# Design review: an antibody Fv against succinate dehydrogenase assembly factor 2

The target is succinate dehydrogenase assembly factor 2 from Alloalcanivorax; the sequence used may be one domain of it.

Target sequence: MTPPESLDIAEQKRRFHWQCRRGASEVEVVLNAYLERFFEVDDEQRRARFARLLECEDVDLLEWFTRRSEPEDPELRAFVAELLDRVAQKG

Starting design, heavy and light variable domains: VH: EVQLQQSGPELVKPGASVKMSCKASGYTFTDYALHWNKQSHGKSLEWIGYIMTDLDLTGYNHKFKGKATLTVDKSSSTAYMDVRTLTSEDSAVYYCGREAPKGEAYWGQGTTLTVSS VL: DVLMTQTPLSLPVSLGDQASISCRSSQTVLYKPGNNFLEWYLQKPGQSPKLLIYKGSNRASGVPDRFSGSGSGTDFTLKISRVEAEDLGVYYCFQSLHLPWTFGGGTKLEIK

The two are predicted to dock like this:
């Protein structure tokens, strides 16, 4: 369930925290890193793309995060590539 | 040309630890995860885990949690596996491997580990 | 853990024969239509494994067309239409849908 965009960012972040819990702990680490470091400072478009990523299954996320495959959708593909680069950088 | 060059054979005593390496060349090291596999003599392969080389994040087969530790050094394009508290059950050939989309797969030549008193 | 069962364990052949190797998984490895998380590897004596087939039926680069993979879900087959000496070794199936990822026990292709 994607939180309504009308909620303030802090409440959206709390609700997304539940969706970051996954069967693969390394997927959780990537998702949590975005949520903690970038979610509040990103624009609404990026937050919407993250919300869409959270709707994907762990099989897809693991494939993408380990780069065994890529999302078919170009916008999601670009977001995942950006996400991995940003999370890899400290701070 | 993609290559994964693994470190040489190891002969170690029970109870010790060993750290083996896998040096990648011919591609951008941080673009792909690396996988490690174990093959005991005359037996099938067991998947140990992977490491997301860009993120330095790992996923392990539960059978190897606490036994194997995967790390990377991005500056040297080298992955490492540390195997601790060695027993004769750890004697095997260990392979590093890289996979990419559309069925590209590359394996190192293997590192033979012998644990003997 | 998903059990991958290969049959036969040993497959003696004459050169030029057709060979067929079965792999069955204890859980489906199909995720989305047509997307089977199933690979076949060949390990020749003294060598590391080499990828032959990915996603159940796609030949990896450089793999001869005498190798074909088929099946879906839990039952998979690797066929070699005309066995050559370079095809001898141990064949493994491998699933990468369910963690931990698991290999089959192997099928040794050897000369009669």
């Amino acid at each position: 369930m994607t939180p309504p965009e009308s909620l303030d960012i802090a409440e959206q972040k709390r609700r997304f925290h539940w969706q970051c819990r996954r069967g693969a702990s390394e997927v959780e680490v990537v998702l949590n890193a975005y949520l903690e470091r970038f979610f509040e400072v990103d624009d609404e478009q990026r937050r919407a793309r993250f919300a869409r990523l959270l709707e994907c299954e762990d099989v897809d996320l693991l494939e993408w995060f380990t780069r065994r495959s890529e999302p078919e959708d170009p916008e999601l593909r670009a977001f995942v590539a950006e996400l991995l680069d940003r999370v890899a950088q400290k701070g | 040309e993609v290559q994964l060059q693994q470190s040489g054979p190891e002969l170690v005593k029970p109870g010790a630890s060993v750290k083996m390496s896998c040096k990648a060349s011919g591609y951008t090291f941080t673009d792909y995860a690396l996988h490690w596999n174990k093959q005991s003599h005359g037996k099938s392969l067991e998947w140990i885990g992977y490491i997301m080389t860009d993120l330095d994040l790992t996923g392990y087969n539960h059978k190897f949690k606490g036994k194997a530790t995967l790390t990377v050094d991005k500056s040297s394009s080298t992955a490492y596996m540390d195997v601790r508290t060695l027993t004769s059950e750890d004697s095997a050939v260990y392979y590093c491997g890289r996979e990419a989309p559309k069925g590209e797969a590359y394996w190192g030549q293997g590192t033979t580990l012998t644990v003997s008193s | 853990d998903v059990l991958m069962t290969q049959t036969p364990l040993s497959l003696p052949v004459s050169l030029g024969d057709q060979a067929s190797i079965s792999c069955r998984s204890s859980q489906t490895v199909l995720y989305k239509p047509g997307n089977n998380f199933l690979e076949w590897y060949l390990q020749k004596p003294g060598q590391s494994p080499k990828l032959l087939i990915y996603k159940g039926s796609n030949r990896a680069s450089g793999v001869p067309d005498r190798f074909s993979g088929s099946g879906s879900g839990t039952d998979f087959t690797l066929k070699i239409s005309r066995v050559e000496a370079e095809d001898l070794g141990v064949y493994y199936c491998f699933q990468s849908l369910h963690l931990p990822w698991t290999f089959g026990g192997g099928t040794k292709l050897e000369i009669k």

Every structure here is a computed model and every binding outcome is a prediction drawn from such models, not a measurement. Residues are numbered sequentially along each chain.

## 1. Light L99K

The first variant replaced L99, in the third CDR loop of the light chain, with lysine. Predicted affinity was higher, and the replacement was carried forward. L99 had packed against target L62. K99 instead formed a salt bridge with target E26. A likely reason is charge: a positive side chain suits a spot within reach of a glutamate, and here that appears to have been worth more than the greasy contact it displaced.

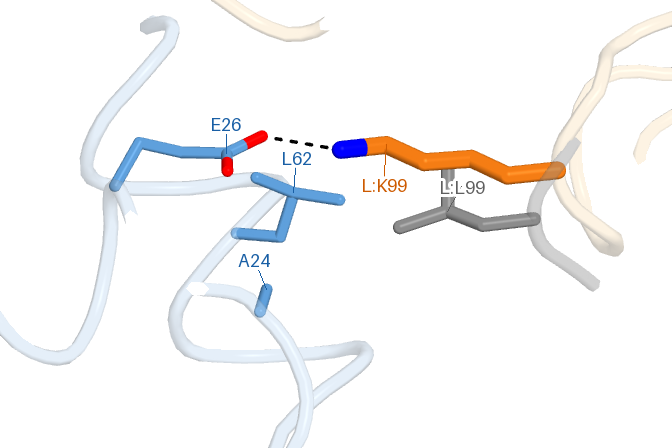
Light L99K, with the old side chain in gray, the new one in orange and target residues A24, E26 and L62 in blue. Throughout, dashed lines are the polar contacts of just the one model drawn; a bond that most other predictions lack is treated as absent in the text.

## 2. Light K32D

This variant put aspartate in place of K32, in the first CDR loop of the light chain. The modelled interface deteriorated severely, and the best design so far kept its lysine. K32 had made a salt bridge with target D60. With D32 the model no longer settled on a trustworthy placement of the antibody, so there were no new contacts to interpret. The probable cause is charge reversal: an attraction to D60 became a repulsion between two acids.

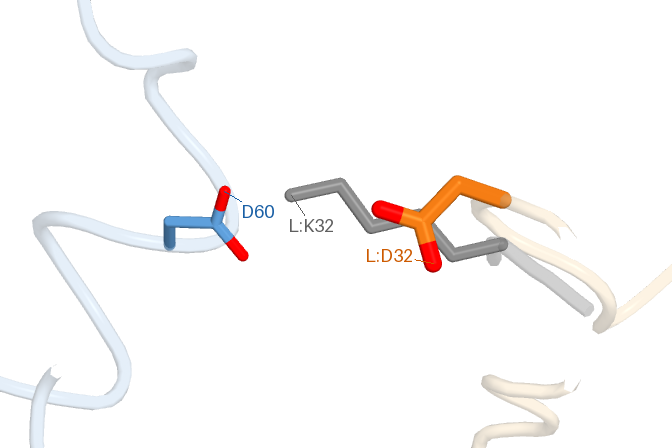
Light K32D, shown with target residue D60.

## 3. Heavy M52N

Here asparagine replaced M52, in the second CDR loop of the heavy chain. Predicted binding was greatly reduced, and the replacement was dropped. M52 had lain against target E26, F65 and T66, a patch that includes a large aromatic ring. The asparagine variant gave no reliable binding arrangement, so its own contacts are unknown. The loss may reflect polarity and size, since asparagine is shorter than methionine and its amide is a poor match for a greasy surface such as F65.

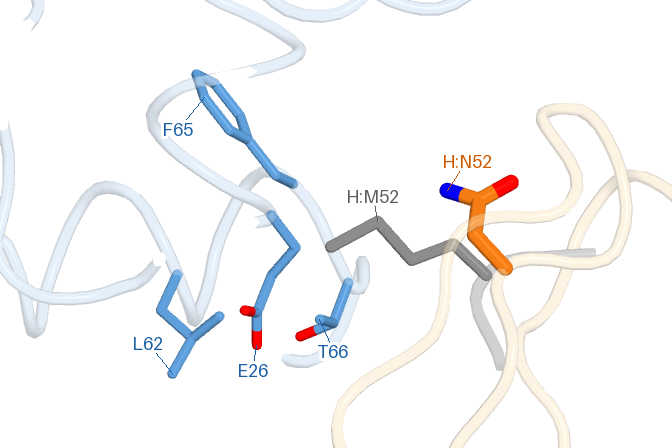
Heavy M52N, with the variant laid onto the earlier design's pose beside target residues E26, L62, F65 and T66.

## 4. Light S96Q

S96, in the third CDR loop of the light chain, became glutamine. Predicted binding was essentially unchanged, so the best design so far stayed as it was, with serine. S96 had formed a hydrogen bond with target R68. Q96 kept a hydrogen bond to the same arginine and, being longer, also packed against it. The extra contact brought no visible gain. Both side chains are polar and uncharged, which may be why the arginine accepted either one.

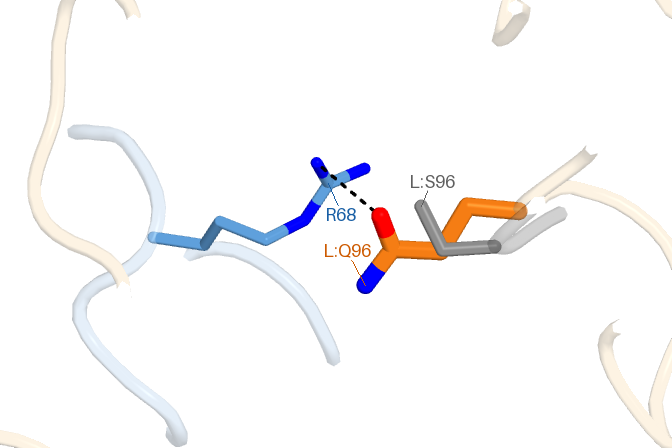
Light S96Q, shown with target residue R68.

## 5. Light Y31T

In this variant threonine took the place of Y31, next to K32 in the first CDR loop of the light chain. Predicted affinity was much lower, and tyrosine was retained. Y31 had packed on target E57, V59 and D60 while also hydrogen-bonding to D60. With T31, no dependable pose emerged from the modelling. Threonine still carries a hydroxyl but is far smaller and has no ring, so the missing aromatic bulk is the likeliest explanation.

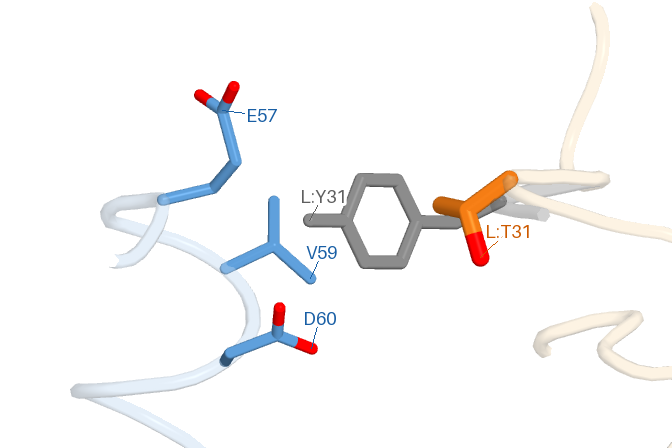
Light Y31T, with the variant laid onto the earlier design's pose beside target residues E57, V59 and D60.

## 6. Heavy L57G

Glycine replaced L57, in the second CDR loop of the heavy chain. The modelled interface deteriorated severely, and leucine stayed. L57 had packed on target V29; G57 made only marginal contact with V29 and E26. The changes also reached beyond this position. Heavy M52 no longer packed on target T66, heavy L55 lost its contact with A88, and heavy D54 lost its salt bridge with R67. In their place, heavy D31 and Y32 moved against R67, with D31 also coming close to the like-charged target D85. Removing the whole side chain probably cost the loop its greasy hold on V29.

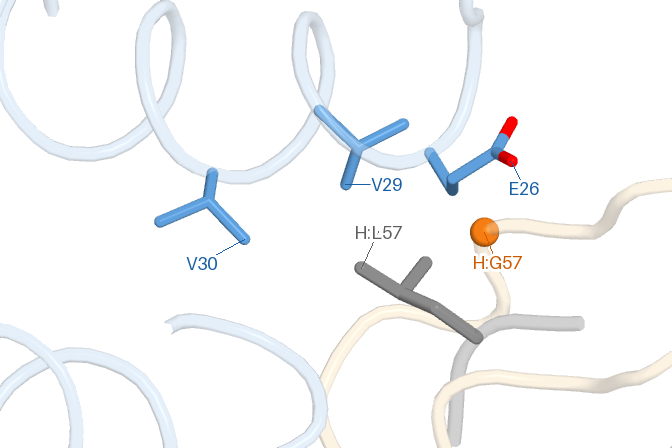
Heavy L57G, shown with target residues E26, V29 and V30.

## 7. Light Y31F

Position 31 of the light chain came up again, this time with phenylalanine. Predicted binding was greatly reduced, and the best design so far kept Y31. The original tyrosine combined packing on target E57, V59 and D60 with a hydrogen bond to D60. Phenylalanine keeps the ring and loses only the hydroxyl, yet the model again failed to place the antibody with any confidence. That points to the hydrogen bond with D60 as important. Read with Y31T, it suggests that neither the hydroxyl nor the ring was enough alone.

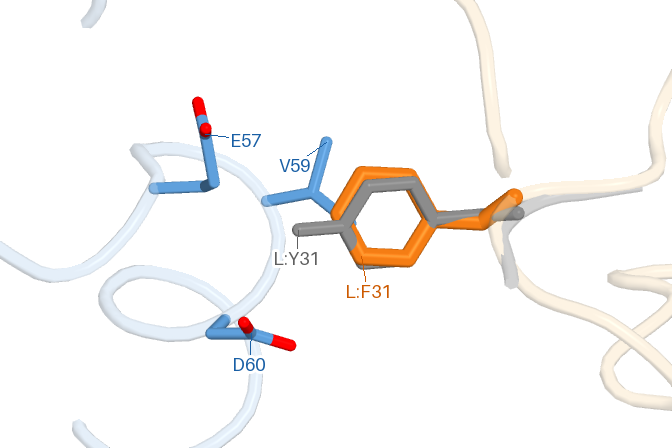
Light Y31F, with the variant laid onto the earlier design's pose beside target residues E57, V59 and D60.

## 8. Heavy G59Y

This variant introduced tyrosine at G59, towards the end of the second CDR loop of the heavy chain. Predicted binding was unchanged, and glycine was kept. G59 had only grazed target E26, and Y59, despite its much larger side chain, did no more. The position appears to lie at the margin of the interface, where added bulk neither found a partner nor caused harm.

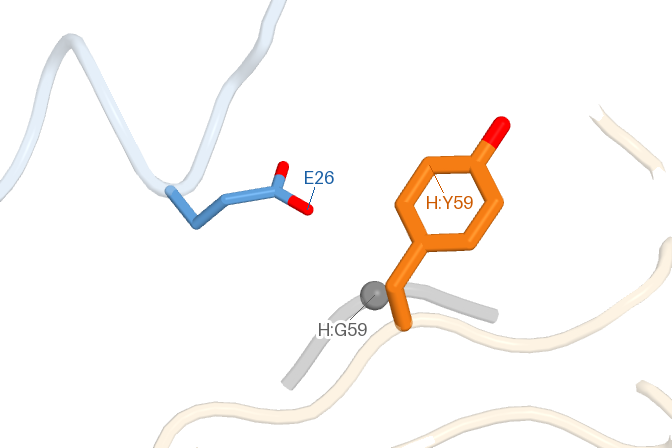
Heavy G59Y, shown with target residue E26.

## 9. Heavy L57F

Phenylalanine now replaced heavy L57. Predicted affinity was lower, though the drop was smaller than with glycine, and L57 was retained. The leucine had packed on target V29. F57 still did so and also touched S25 and E26. More contact therefore came with a poorer prediction, and the contact list does not explain why. The larger, rigid ring may simply have fitted this spot less well than leucine, but that is only a guess.

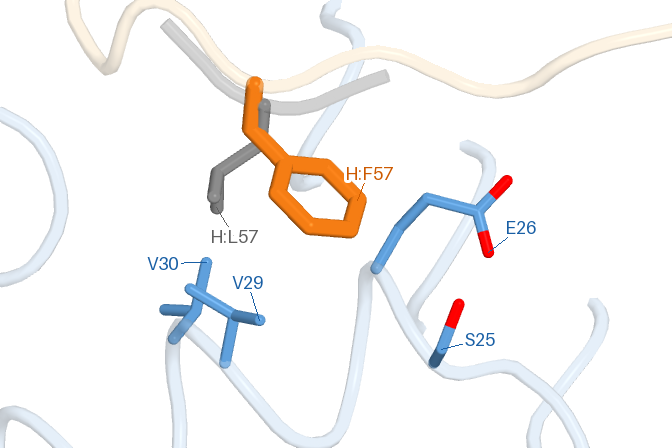
Heavy L57F, shown with target residues S25, E26, V29 and V30.

## 10. Heavy E99W

Tryptophan replaced E99, in the third CDR loop of the heavy chain. The modelled interface improved, and W99 joined light K99 in the best design so far. E99 had made a salt bridge with target R68. W99 gave that up and packed on R68 and T66 instead, while the neighbouring heavy P101 lost its own contact with R68. The gain may come from the broad aromatic surface, which can lie favourably against an arginine as well as cover more of the target than glutamate could.

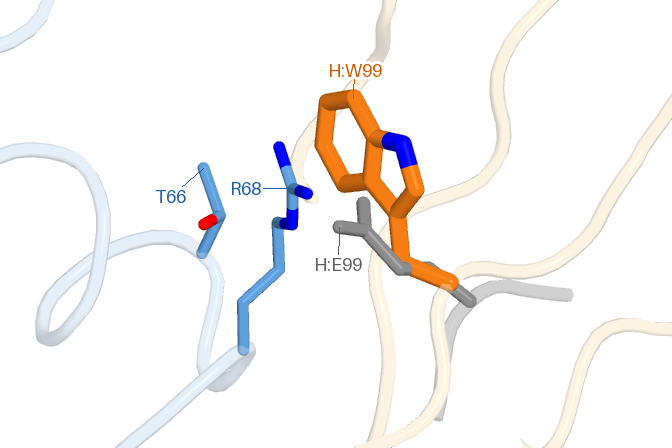
Heavy E99W, shown with target residues T66 and R68.

## 11. Heavy W99H

Histidine then took the place of the new W99. Predicted affinity was lower, and tryptophan stayed. H99 still packed on target R68 and added a hydrogen bond to it, but the packing on T66 disappeared. Elsewhere, heavy D54 lost its salt bridge with R67 and came to rest against A88. Histidine is aromatic but considerably smaller than tryptophan, so reduced surface is a reasonable explanation. The shift at D54 may also have contributed.

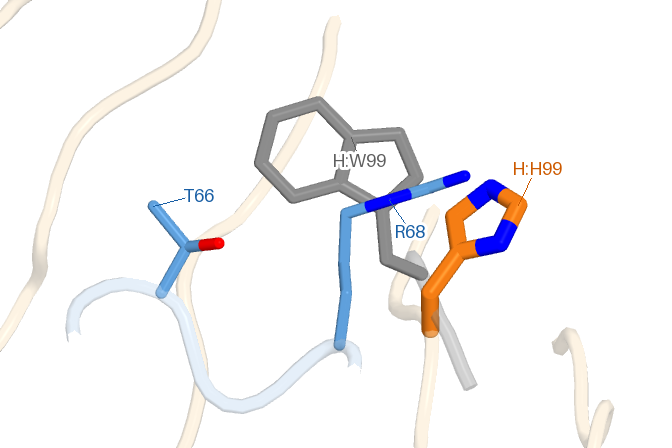
Heavy W99H, shown with target residues T66 and R68.

## 12. Heavy M52G

Heavy M52 was replaced again, now with glycine. Predicted binding was greatly reduced, and methionine was kept. As before, M52 had been packing on target E26, F65 and T66, and the variant yielded no convincing placement from which to read contacts. Glycine has no side chain to fill that space. Together with M52N, the result suggests that this patch needs a side chain that is both sizeable and greasy.

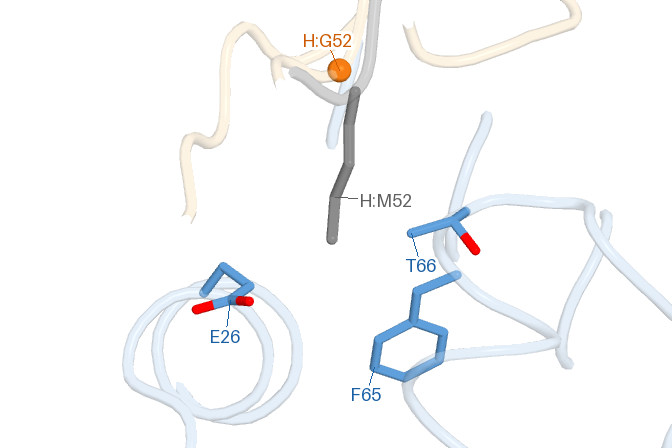
Heavy M52G, with the variant laid onto the earlier design's pose beside target residues E26, F65 and T66.

## 13. Heavy W99D

Aspartate replaced heavy W99. The modelled interface deteriorated, and W99 remained. D99 formed a salt bridge with target R68 and packed on it, but the contact with T66 was gone. Light W101 gained packing on R68, which did not make up the difference. As with the original E99, an acid paired with the arginine still ranked below tryptophan, consistent with broad aromatic surface mattering more here than opposite charge.

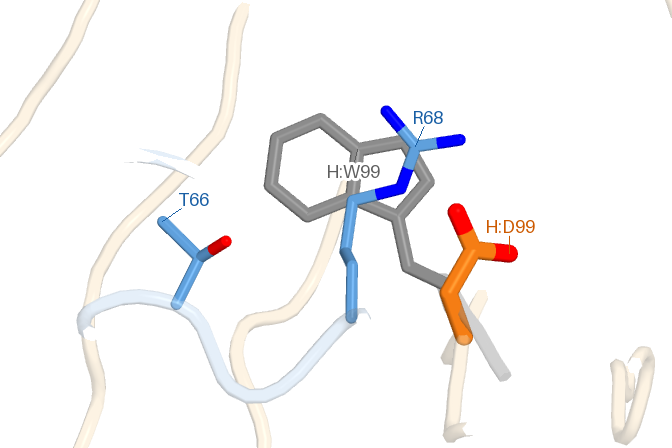
Heavy W99D, shown with target residues T66 and R68.

## 14. Heavy D54G

Glycine replaced D54, in the second CDR loop of the heavy chain. Predicted binding was about the same, and aspartate was kept. D54 had held a salt bridge with target R67, while G54 made only slight contact with A88. Heavy Y32 and P101 both came to pack on R67, and heavy D31 moved near the like-charged target D85. The new packing on R67 may have offset the lost salt bridge, which seems dispensable in this setting.

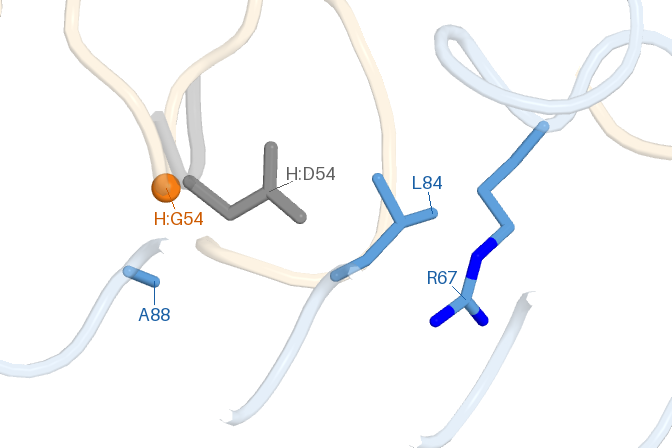
Heavy D54G, shown with target residues R67, L84 and A88.

## 15. Heavy Y50F

Phenylalanine replaced Y50, at the start of the second CDR loop of the heavy chain. Predicted affinity was lower, and tyrosine stayed. Y50 had hydrogen-bonded to target E26 while packing on E26 and T66. F50 kept that packing and added L62, but could not make the hydrogen bond. Since the two side chains differ only by a hydroxyl, losing its bond to the charged E26 is the natural explanation.

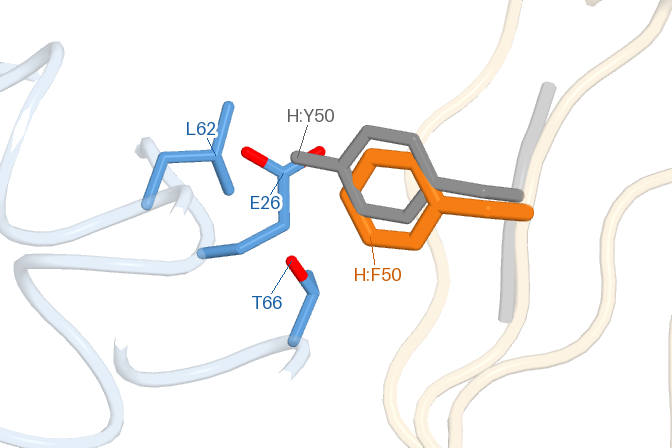
Heavy Y50F, shown with target residues E26, L62 and T66.

## 16. Heavy L57M

Methionine was the next replacement for heavy L57. Predicted binding was reduced, and leucine held its place. M57 packed on target V29, as L57 had, and on E26 too; heavy P101 also regained contact with R68. Nothing in these contacts accounts for the decline. Methionine is greasy and similar in size to leucine, so the position seems sensitive to shape as well as to greasiness.

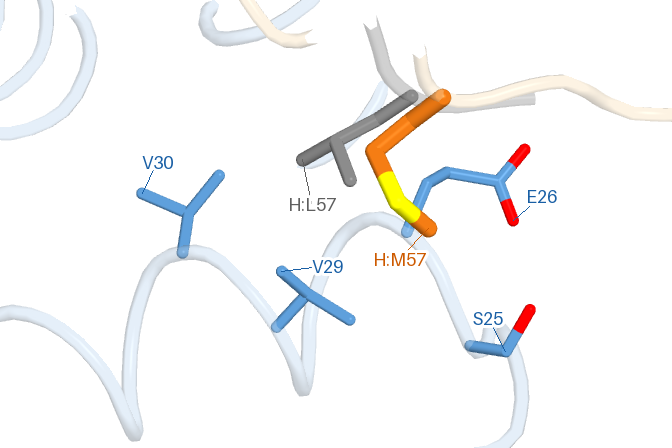
Heavy L57M, shown with target residues S25, E26, V29 and V30.

## 17. Heavy A33T

Threonine replaced A33, in the first CDR loop of the heavy chain. Predicted affinity was higher, and the replacement was carried forward. In the best design so far, A33 had made only light contact with target T66. T33 packed on T66, and its side chain hydrogen-bonded to the T66 backbone. Heavy L57 also gained packing on E26. The added hydroxyl, which alanine lacks, probably accounts for much of the benefit.

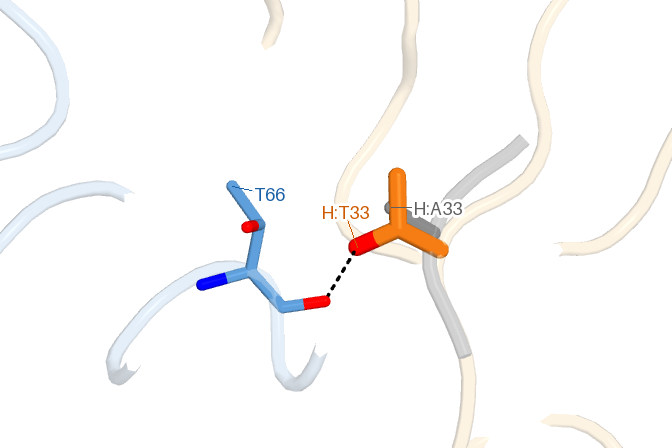
Heavy A33T, shown with target residue T66.

## The final design

The best design overall carried light L99K, heavy E99W and heavy A33T, and its predicted binding was far better than that of the starting design. The model placed it with confidence.

Final design, heavy and light variable domains: VH: EVQLQQSGPELVKPGASVKMSCKASGYTFTDYTLHWNKQSHGKSLEWIGYIMTDLDLTGYNHKFKGKATLTVDKSSSTAYMDVRTLTSEDSAVYYCGRWAPKGEAYWGQGTTLTVSS VL: DVLMTQTPLSLPVSLGDQASISCRSSQTVLYKPGNNFLEWYLQKPGQSPKLLIYKGSNRASGVPDRFSGSGSGTDFTLKISRVEAEDLGVYYCFQSLHKPWTFGGGTKLEIK

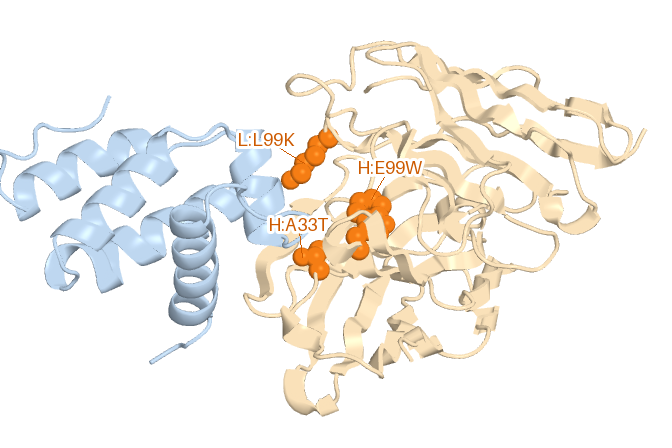
The whole final complex, with the target in pale blue, the binder in pale orange and the side chains that differ from the start as orange spheres.

## What this target wants from a binder

The predictions favor a greasy heavy-chain core flanked by well-matched polar and charged contacts. At heavy 52, they favor methionine against target E26, F65 and T66; asparagine and glycine both failed badly. At heavy 57, they favor leucine on V29. Glycine was much worse, and phenylalanine and methionine were also worse despite touching more of the target, so extra contact there is no guide to success.

Around target E26, the predictions favor a tyrosine hydroxyl at heavy 50 and a positive charge at light 99, although lysine and leucine were the only residues compared at the latter. Around D60, they favor lysine at light 32 and a complete tyrosine at light 31, ring and hydroxyl together. An acid facing D60 is best avoided.

At heavy 99, beside R68, tryptophan ranked above glutamate, histidine and aspartate, so a broad aromatic surface is favored over simple charge pairing. At heavy 33, a small side chain able to hydrogen-bond to the T66 backbone is favored over alanine.

Heavy 54, heavy 59 and light 96 tolerated the single replacement tried at each, making them less promising places to seek gains, though other residues there remain unexplored.